# Side chains at the interface with a Hymenobacter ABM domain

The surface covered by this binder ran from a few strands, across a short acidic helix and a proline-rich loop, to a second helix with both charged and nonpolar side chains. It belonged to an ABM domain-containing protein from Hymenobacter, and the binder was a helical minibinder of 91 residues. All structures and binding outcomes here were computed, not measured.

The target sequence: MPTSDKVAERHLLVTVQSQPAHRARVQEILLELVGLVRAEPGCIYYNIFQQAEAPDTFLIAAAWLDDEAIAAHPTPPQSRLVEQLLPLLTAPMQVLPIRRVSENPA

The starting design: STQRLLEIVREKVEKVKKTNDKYEIFFNILGIAIVVAIIILENTGGGKLNPKYKKILLKEARKLLKIVEKKNISEILVQQAKNLIEVIESA

Here is the predicted structure of the unmutated complex.
Amino acid sequence: MPTSDKVAERHLLVTVQSQPAHRARVQEILLELVGLVRAEPGCIYYNIFQQAEAPDTFLIAAAWLDDEAIAAHPTPPQSRLVEQLLPLLTAPMQVLPIRRVSENPA
Amino acid sequence: STQRLLEIVREKVEKVKKTNDKYEIFFNILGIAIVVAIIILENTGGGKLNPKYKKILLKEARKLLKIVEKKNISEILVQQAKNLIEVIESA
Repeated sequence: MPTSDKVAERHLLVTVQSQPAHRARVQEILLELVGLVRAEPGCIYYNIFQQAEAPDTFLIAAAWLDDEAIAAHPTPPQSRLVEQLLPLLTAPMQVLPIRRVSENPA
Repeated sequence: STQRLLEIVREKVEKVKKTNDKYEIFFNILGIAIVVAIIILENTGGGKLNPKYKKILLKEARKLLKIVEKKNISEILVQQAKNLIEVIESA
């Protein structure tokens, strides 16, 4: 696991709202992105969640080590998947930059 | 730092300028939107983006829009650039 400077880290929460008819395809695309994003040298984590009471809503939690690492994201193969994803959504993806305020687990 | 993030925005705008591949253009505009959102988060006080950074970001986003419009490849790409401007204007 790469050593990171907490202040330099770039964390995001992304909301992905699927059309009901396309939920399975949206989930499939998001899962394909996991392998690609986690392969980025500066990716700390990239996790996909489904909202329990609104199953057409997915959440992405992701982080990169620093400005250079997030600047390399997204890579060209990932952008192709995102382009396929957008027409399946009910709303634009909402990106919420956040900061880690806690320490990492021991 | 905000200065490094602004450099990244400018670098991605130049990458858009240098290519006619719709896929690469889409990819770089998406990257710009992510970095702009971070700049806005880090430089908003009292619910408003610092006017200095708002001016700089609007300059870059308007430049991006002109570049994408001149390429005349896809209305989706033009709309992406317009949405970026709207995000910054509302910040």

The binder's helix 1 lay against the target's Asp67, Glu68 and Ala71. Its helix 2 stretched from the target helix bearing Ser79 and Glu83 to the strands bearing Arg10 and Pro97. In each round, a script made swaps in the best design so far, which we will call the parent sequence.

## Helix 1 and the near end of helix 2

The first round tried K12S, in helix 1, and it ranked worse than the starting design. The binder's Lys12 had rested on the target's Ala71 and donated a hydrogen bond to its backbone. Serine was probably too short to do the same, although the model could not place it reliably.

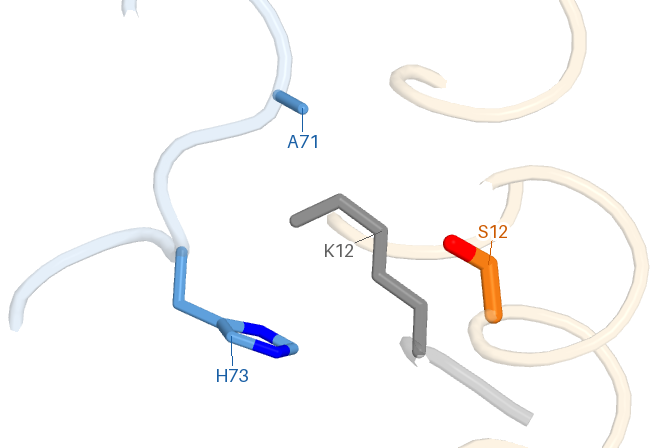
K12S near the target's Ala71 and His73, with the old side chain in gray, the new one in orange and target residues in blue. These views use one predicted model apiece and draw its polar contacts as dashes; the description keeps to bonds found in a majority of the models.

Next came F26L, in helix 2, which ranked far higher. Phenylalanine had lain against the target's Val82, Glu83 and Leu86, whereas leucine touched Ser79 and Glu83. Nearby, the binder's Lys22 settled against Glu83, and its Tyr23 gained a hydrogen bond to that glutamate and a backbone hydrogen bond with Ser79. The smaller side chain may have let the helices sit together more snugly. This design became the parent sequence.

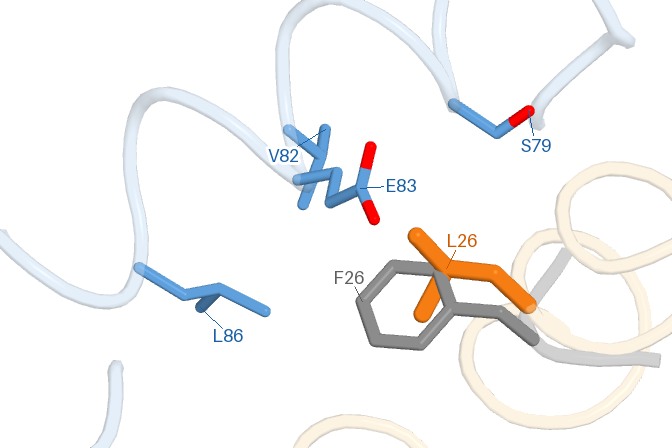
F26L with the target's Ser79, Val82, Glu83 and Leu86.

With S1K and Y23E together, predicted binding was reduced. At the binder's amino terminus, Lys1 came near the target's Arg10. In helix 2, Glu23 still touched the target's Arg80, but it lacked the tyrosine's hydrogen bonds and sat close to the target's Glu83. Each swap brought like charges together, so either could have been responsible.

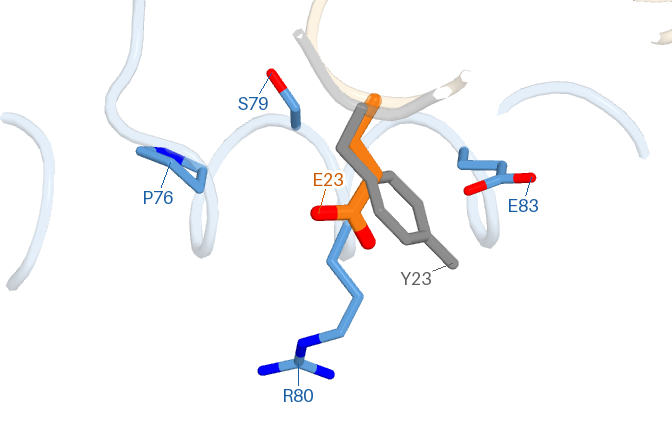
Y23E with the target's Pro76, Ser79, Arg80 and Glu83.

## Along helix 2 toward the strands

The pair R4L and I34W ranked far worse. In helix 1, the binder gave up Arg4's salt bridge to the target's Glu68 for a leucine against Asp67. Midway along helix 2, Ile34 had fitted against the target's Leu12 and Ile70; tryptophan kept Leu12, left Ile70 and reached Val14, Trp64 and His73. The binder's Ile38 also came off the target's Pro97. The lost charge, the bulky ring or both may have been to blame.

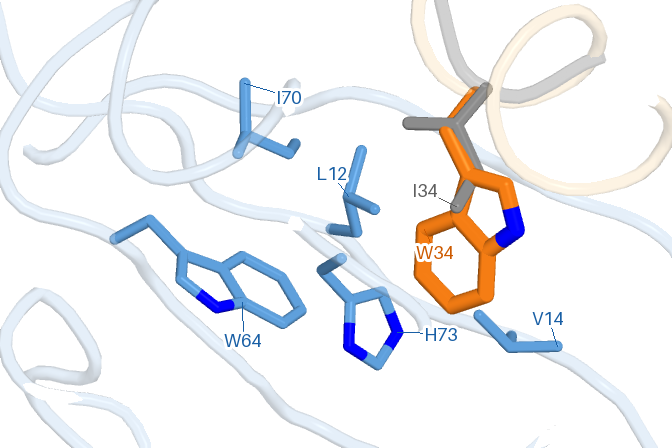
I34W among the target's Leu12, Val14, Trp64, Ile70 and His73.

L30F with L41K left predicted binding essentially unchanged, and the parent sequence was kept. The binder's Phe30 held leucine's contacts with the target's Pro74 and Val82 and extended to Leu86 and Met93. Farther along helix 2, Lys41 still leaned on the target's Pro97. Touching more of the target brought no net gain, though the swaps could have offset each other.

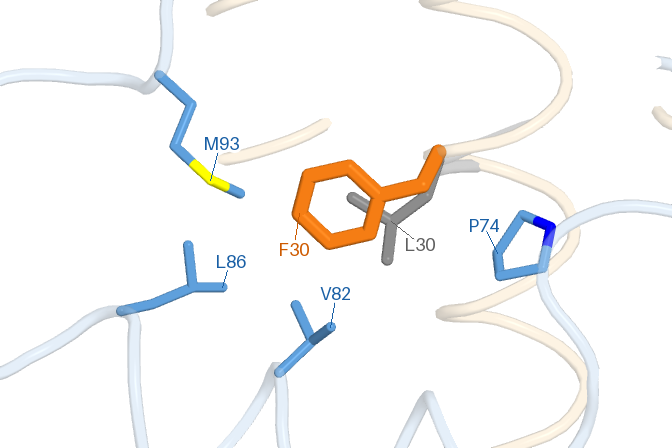
L30F with the target's Pro74, Val82, Leu86 and Met93.

I38Q was strongly disfavored by the calculation. The binder's Ile38 had nestled among the target's Arg10, Ile70 and Pro97, where the strands met the short helix. Glutamine touched only Arg10. A polar amide was presumably a poor substitute for branched hydrocarbon in that nook.

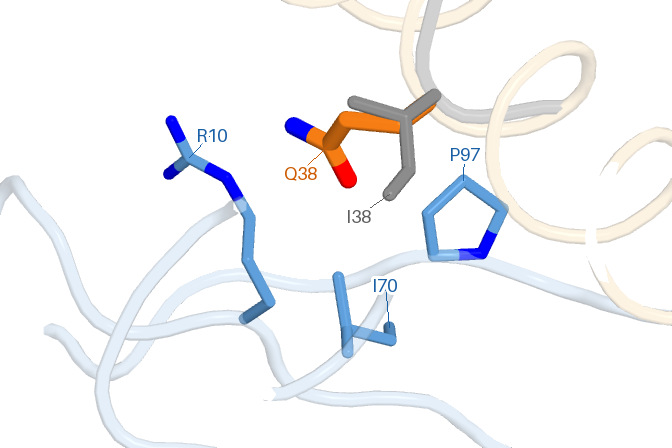
I38Q with the target's Arg10, Ile70 and Pro97.

## Around the target's Asp67 and Ala71

Combining I8M and A37L gave a design that ranked lower. In helix 1, methionine spread beyond the target's Ala71 to Asp67 and Glu68. In helix 2, leucine kept alanine's contact with the target's Val95 but lost Pro97, while the binder's Ile34 and Ile38 parted from the target's Leu12 and Pro97, respectively. Added bulk may have lifted helix 2 from the strands, but neither swap was tested alone.

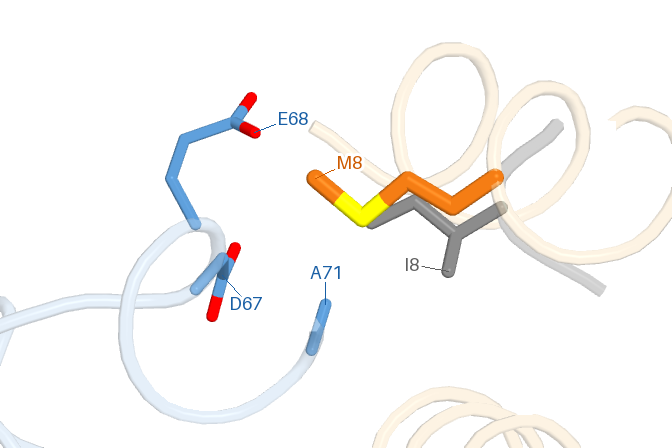
I8M with the target's Asp67, Glu68 and Ala71.

S1W made the design less likely to bind, by the model. The binder's terminal serine had only grazed the target's Asp67, and tryptophan merely brushed Asp67 and Arg10. Such faint contacts did not explain the drop.

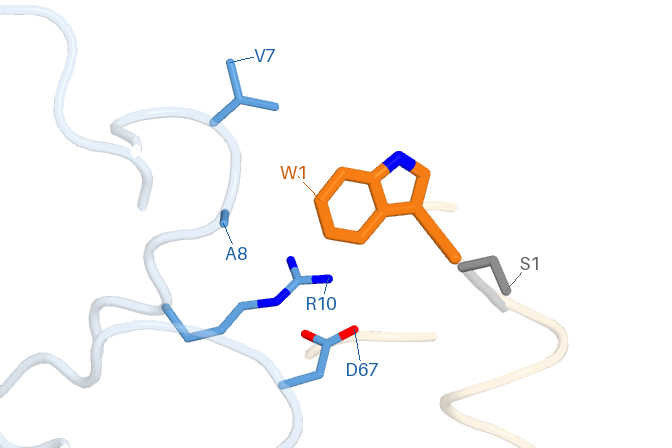
S1W near the target's Val7, Ala8, Arg10 and Asp67.

E42Y, at the far end of helix 2, ranked worse. The binder's Glu42 had formed salt bridges with the target's Arg10 and Arg99. Tyrosine lay against Arg10 and hydrogen-bonded to it, but offered no charge. The binder's Ala37 and Ile38 also lost the target's Val95 and Pro97, respectively, so the cost may have involved both charge and fit.

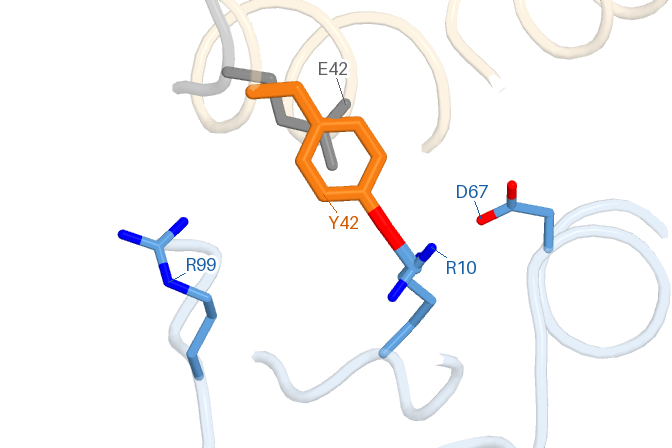
E42Y with the target's Arg10, Asp67 and Arg99.

Back in helix 1, K12W greatly reduced predicted binding. Tryptophan still lay on the target's Ala71, but the hydrogen bond to its backbone was gone. Contact alone, it appeared, could not replace the lysine's polar tip.

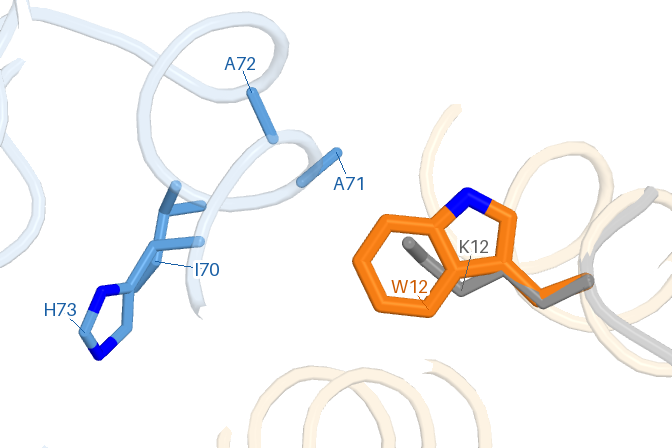
K12W with the target's Ile70, Ala71, Ala72 and His73.

K12H, at the same position, ranked lower than the parent sequence. Histidine hardly reached the target's Ala71 and made no hydrogen bond there. Taken with serine and tryptophan, this suggested that the position needed a long, flexible chain to deliver a donor to the target's backbone.

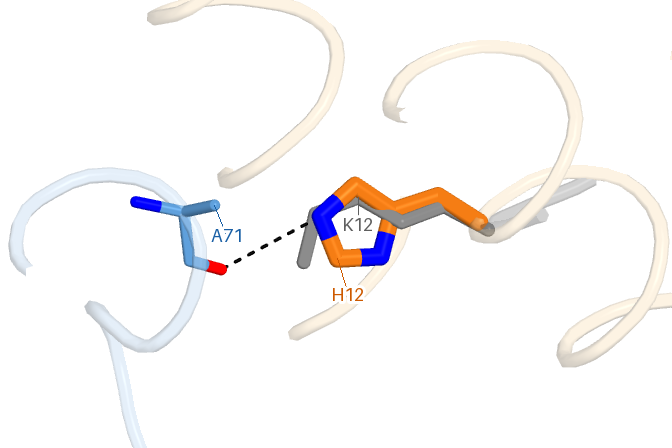
K12H beside the target's Ala71.

After L5N, the model found the design far less likely to bind. The binder's Leu5 had pressed against the target's Asp67, which asparagine scarcely met. The binder also lost the salt bridge from its Arg4 to Glu68 and the packing of its Lys12 on Ala71 and its Ala37 on Val95, and its Glu42 ended up near the like-charged Asp67. Leucine may have helped to seat the whole binder, even though its own partner was charged.

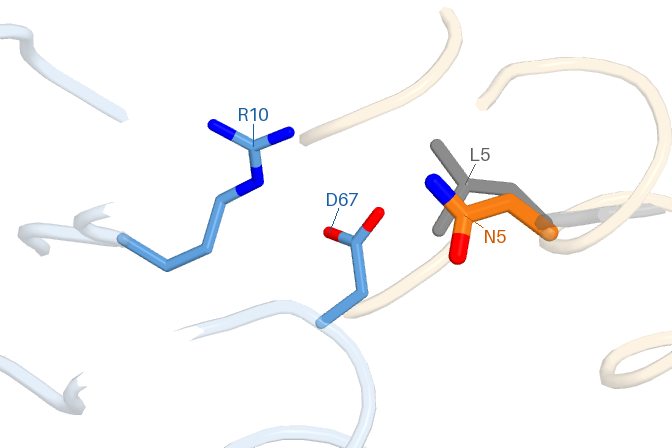
L5N with the target's Arg10 and Asp67.

## The two ends of helix 2

Y23L was disfavored by the calculation. Leucine covered the target's Ser79, Arg80 and Glu83, as tyrosine had, but the hydrogen bonds with Ser79 and Glu83 disappeared. Glutamate had lacked them too, which pointed to those bonds as part of the tyrosine's value.

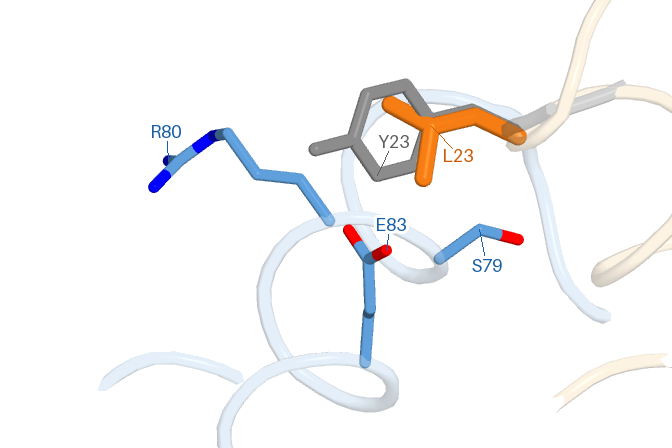
Y23L with the target's Ser79, Arg80 and Glu83.

At the opposite end, L41V improved predicted binding and was carried into the parent sequence. Leucine and valine both rested on the target's Pro97, so the contacts gave no clear reason. A shorter side chain may simply have been easier to accommodate beside the rigid proline ring.

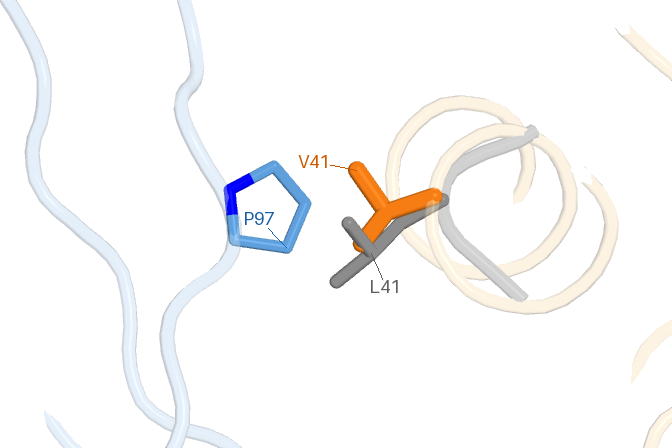
L41V beside the target's Pro97.

F27L with E42R ranked about the same, and neither swap was kept. The binder's Leu27 met the target's Pro74, Thr75, Pro76 and Ser79, just as phenylalanine had, although neighboring Tyr23 lost its backbone hydrogen bond with Ser79. The binder's Arg42 faced the like charge of the target's Arg10 but found a salt bridge with Asp67. That new pairing, unavailable to the earlier tyrosine, may have cushioned the charge reversal.

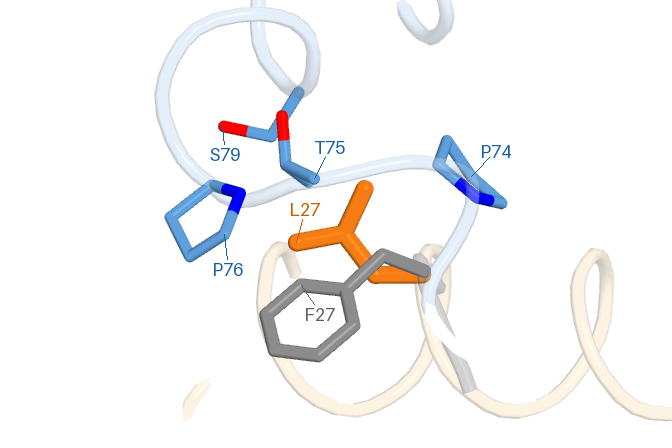
F27L with the target's Pro74, Thr75, Pro76 and Ser79.

F27A with V41S ranked far better, and both swaps entered the parent sequence. The binder's Ala27 kept the target's Pro74 and Pro76 while letting go of Thr75 and Ser79, and its Ser41 stayed against Pro97. Its Tyr23 gained contact with the target's Pro76, and its Lys22 stopped packing against Glu83. Less bulk at both ends may have let helix 2 lie more comfortably, but the credit could not be divided between the swaps.

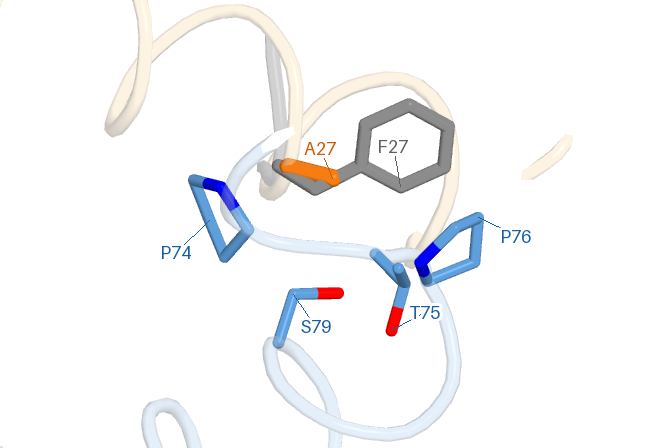
F27A with the target's Pro74, Thr75, Pro76 and Ser79.

## The patch at the target's Pro74 and Val82

With L30Y, predicted binding was reduced. Like the earlier phenylalanine, tyrosine kept the target's Pro74 and Val82 and reached Leu86 and Met93, and the binder's Ile76 also gained contact with Leu86. The ring may have crowded the site, or its hydroxyl may have been costly to bury among nonpolar groups.

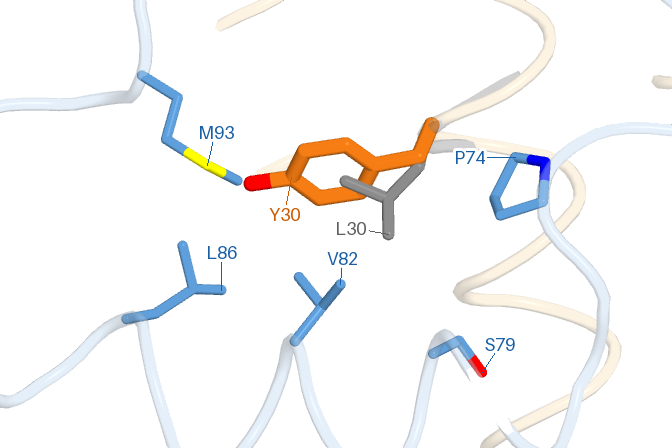
L30Y with the target's Pro74, Ser79, Val82, Leu86 and Met93.

L26V and L30I together ranked lower. The binder's Val26 added the target's Val82 to leucine's contacts, and its Ile30 kept Pro74 and Val82. Among several shifts nearby, the binder's Tyr23 lost its hydrogen bond to the target's Glu83, and both Tyr23 and Ala27 left the target's Pro76. Valine and isoleucine branch close to the backbone and generally suit helices less well than leucine, so either could have altered the fit.

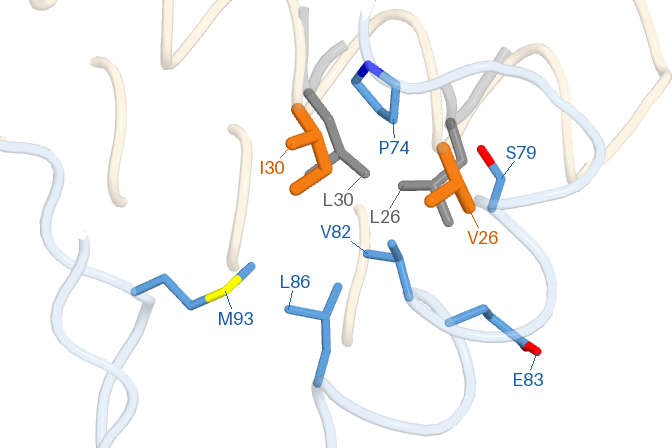
L26V and L30I with the target's Pro74, Ser79, Val82, Glu83, Leu86 and Met93.

## The whole interface

The best design overall came from the round with F27A and V41S. It differed from the start by F26L, F27A and L41S, ranked far higher, and had a confidently predicted interface.

Its sequence: STQRLLEIVREKVEKVKKTNDKYEILANILGIAIVVAIIISENTGGGKLNPKYKKILLKEARKLLKIVEKKNISEILVQQAKNLIEVIESA

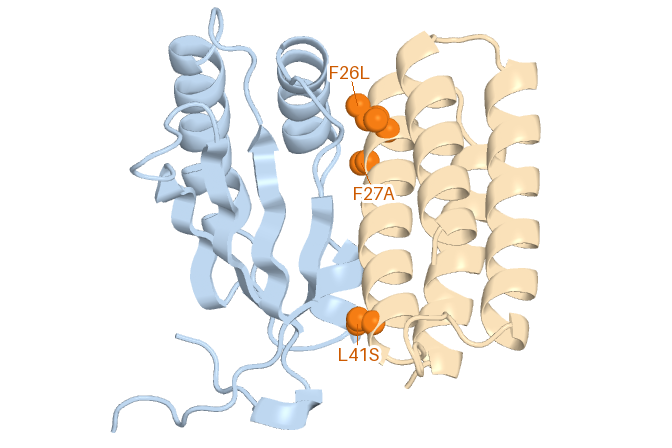
The whole final complex, with the target in pale blue, the binder in pale orange and the side chains that differ from the start as orange spheres.

So what did this target want from a binder? Along helix 1, the predictions favored leucine at position 5 against the target's Asp67, and lysine at 12 reaching the backbone of Ala71. The binder's Arg4, paired with the target's Glu68, and its Ile8 were also retained, though neither was changed alone.

Helix 2 carried most of the interface. There the predictions favored a hydrogen-bonding tyrosine at 23, leucines at 26 and 30, and a nonpolar isoleucine at 38, with less direct evidence for Ile34 and Ala37. They favored a charged residue at 42 that could find a salt bridge, as glutamate did with the target's Arg10 and Arg99, and small side chains at 27 and 41, taken together, opposite the target's prolines. From helix 4, the binder's Ile76, Gln80 and Asn83 touched the target's Glu83, Leu86 and Pro92, but were never varied.

The calculation argued against removing the hydrogen bonds at binder positions 12 and 23, putting polar amides at 5 or 38, and adding bulk merely to touch more of the target. On this surface, the predictions favored keeping the polar anchors and the nonpolar center while trimming selected side chains of helix 2.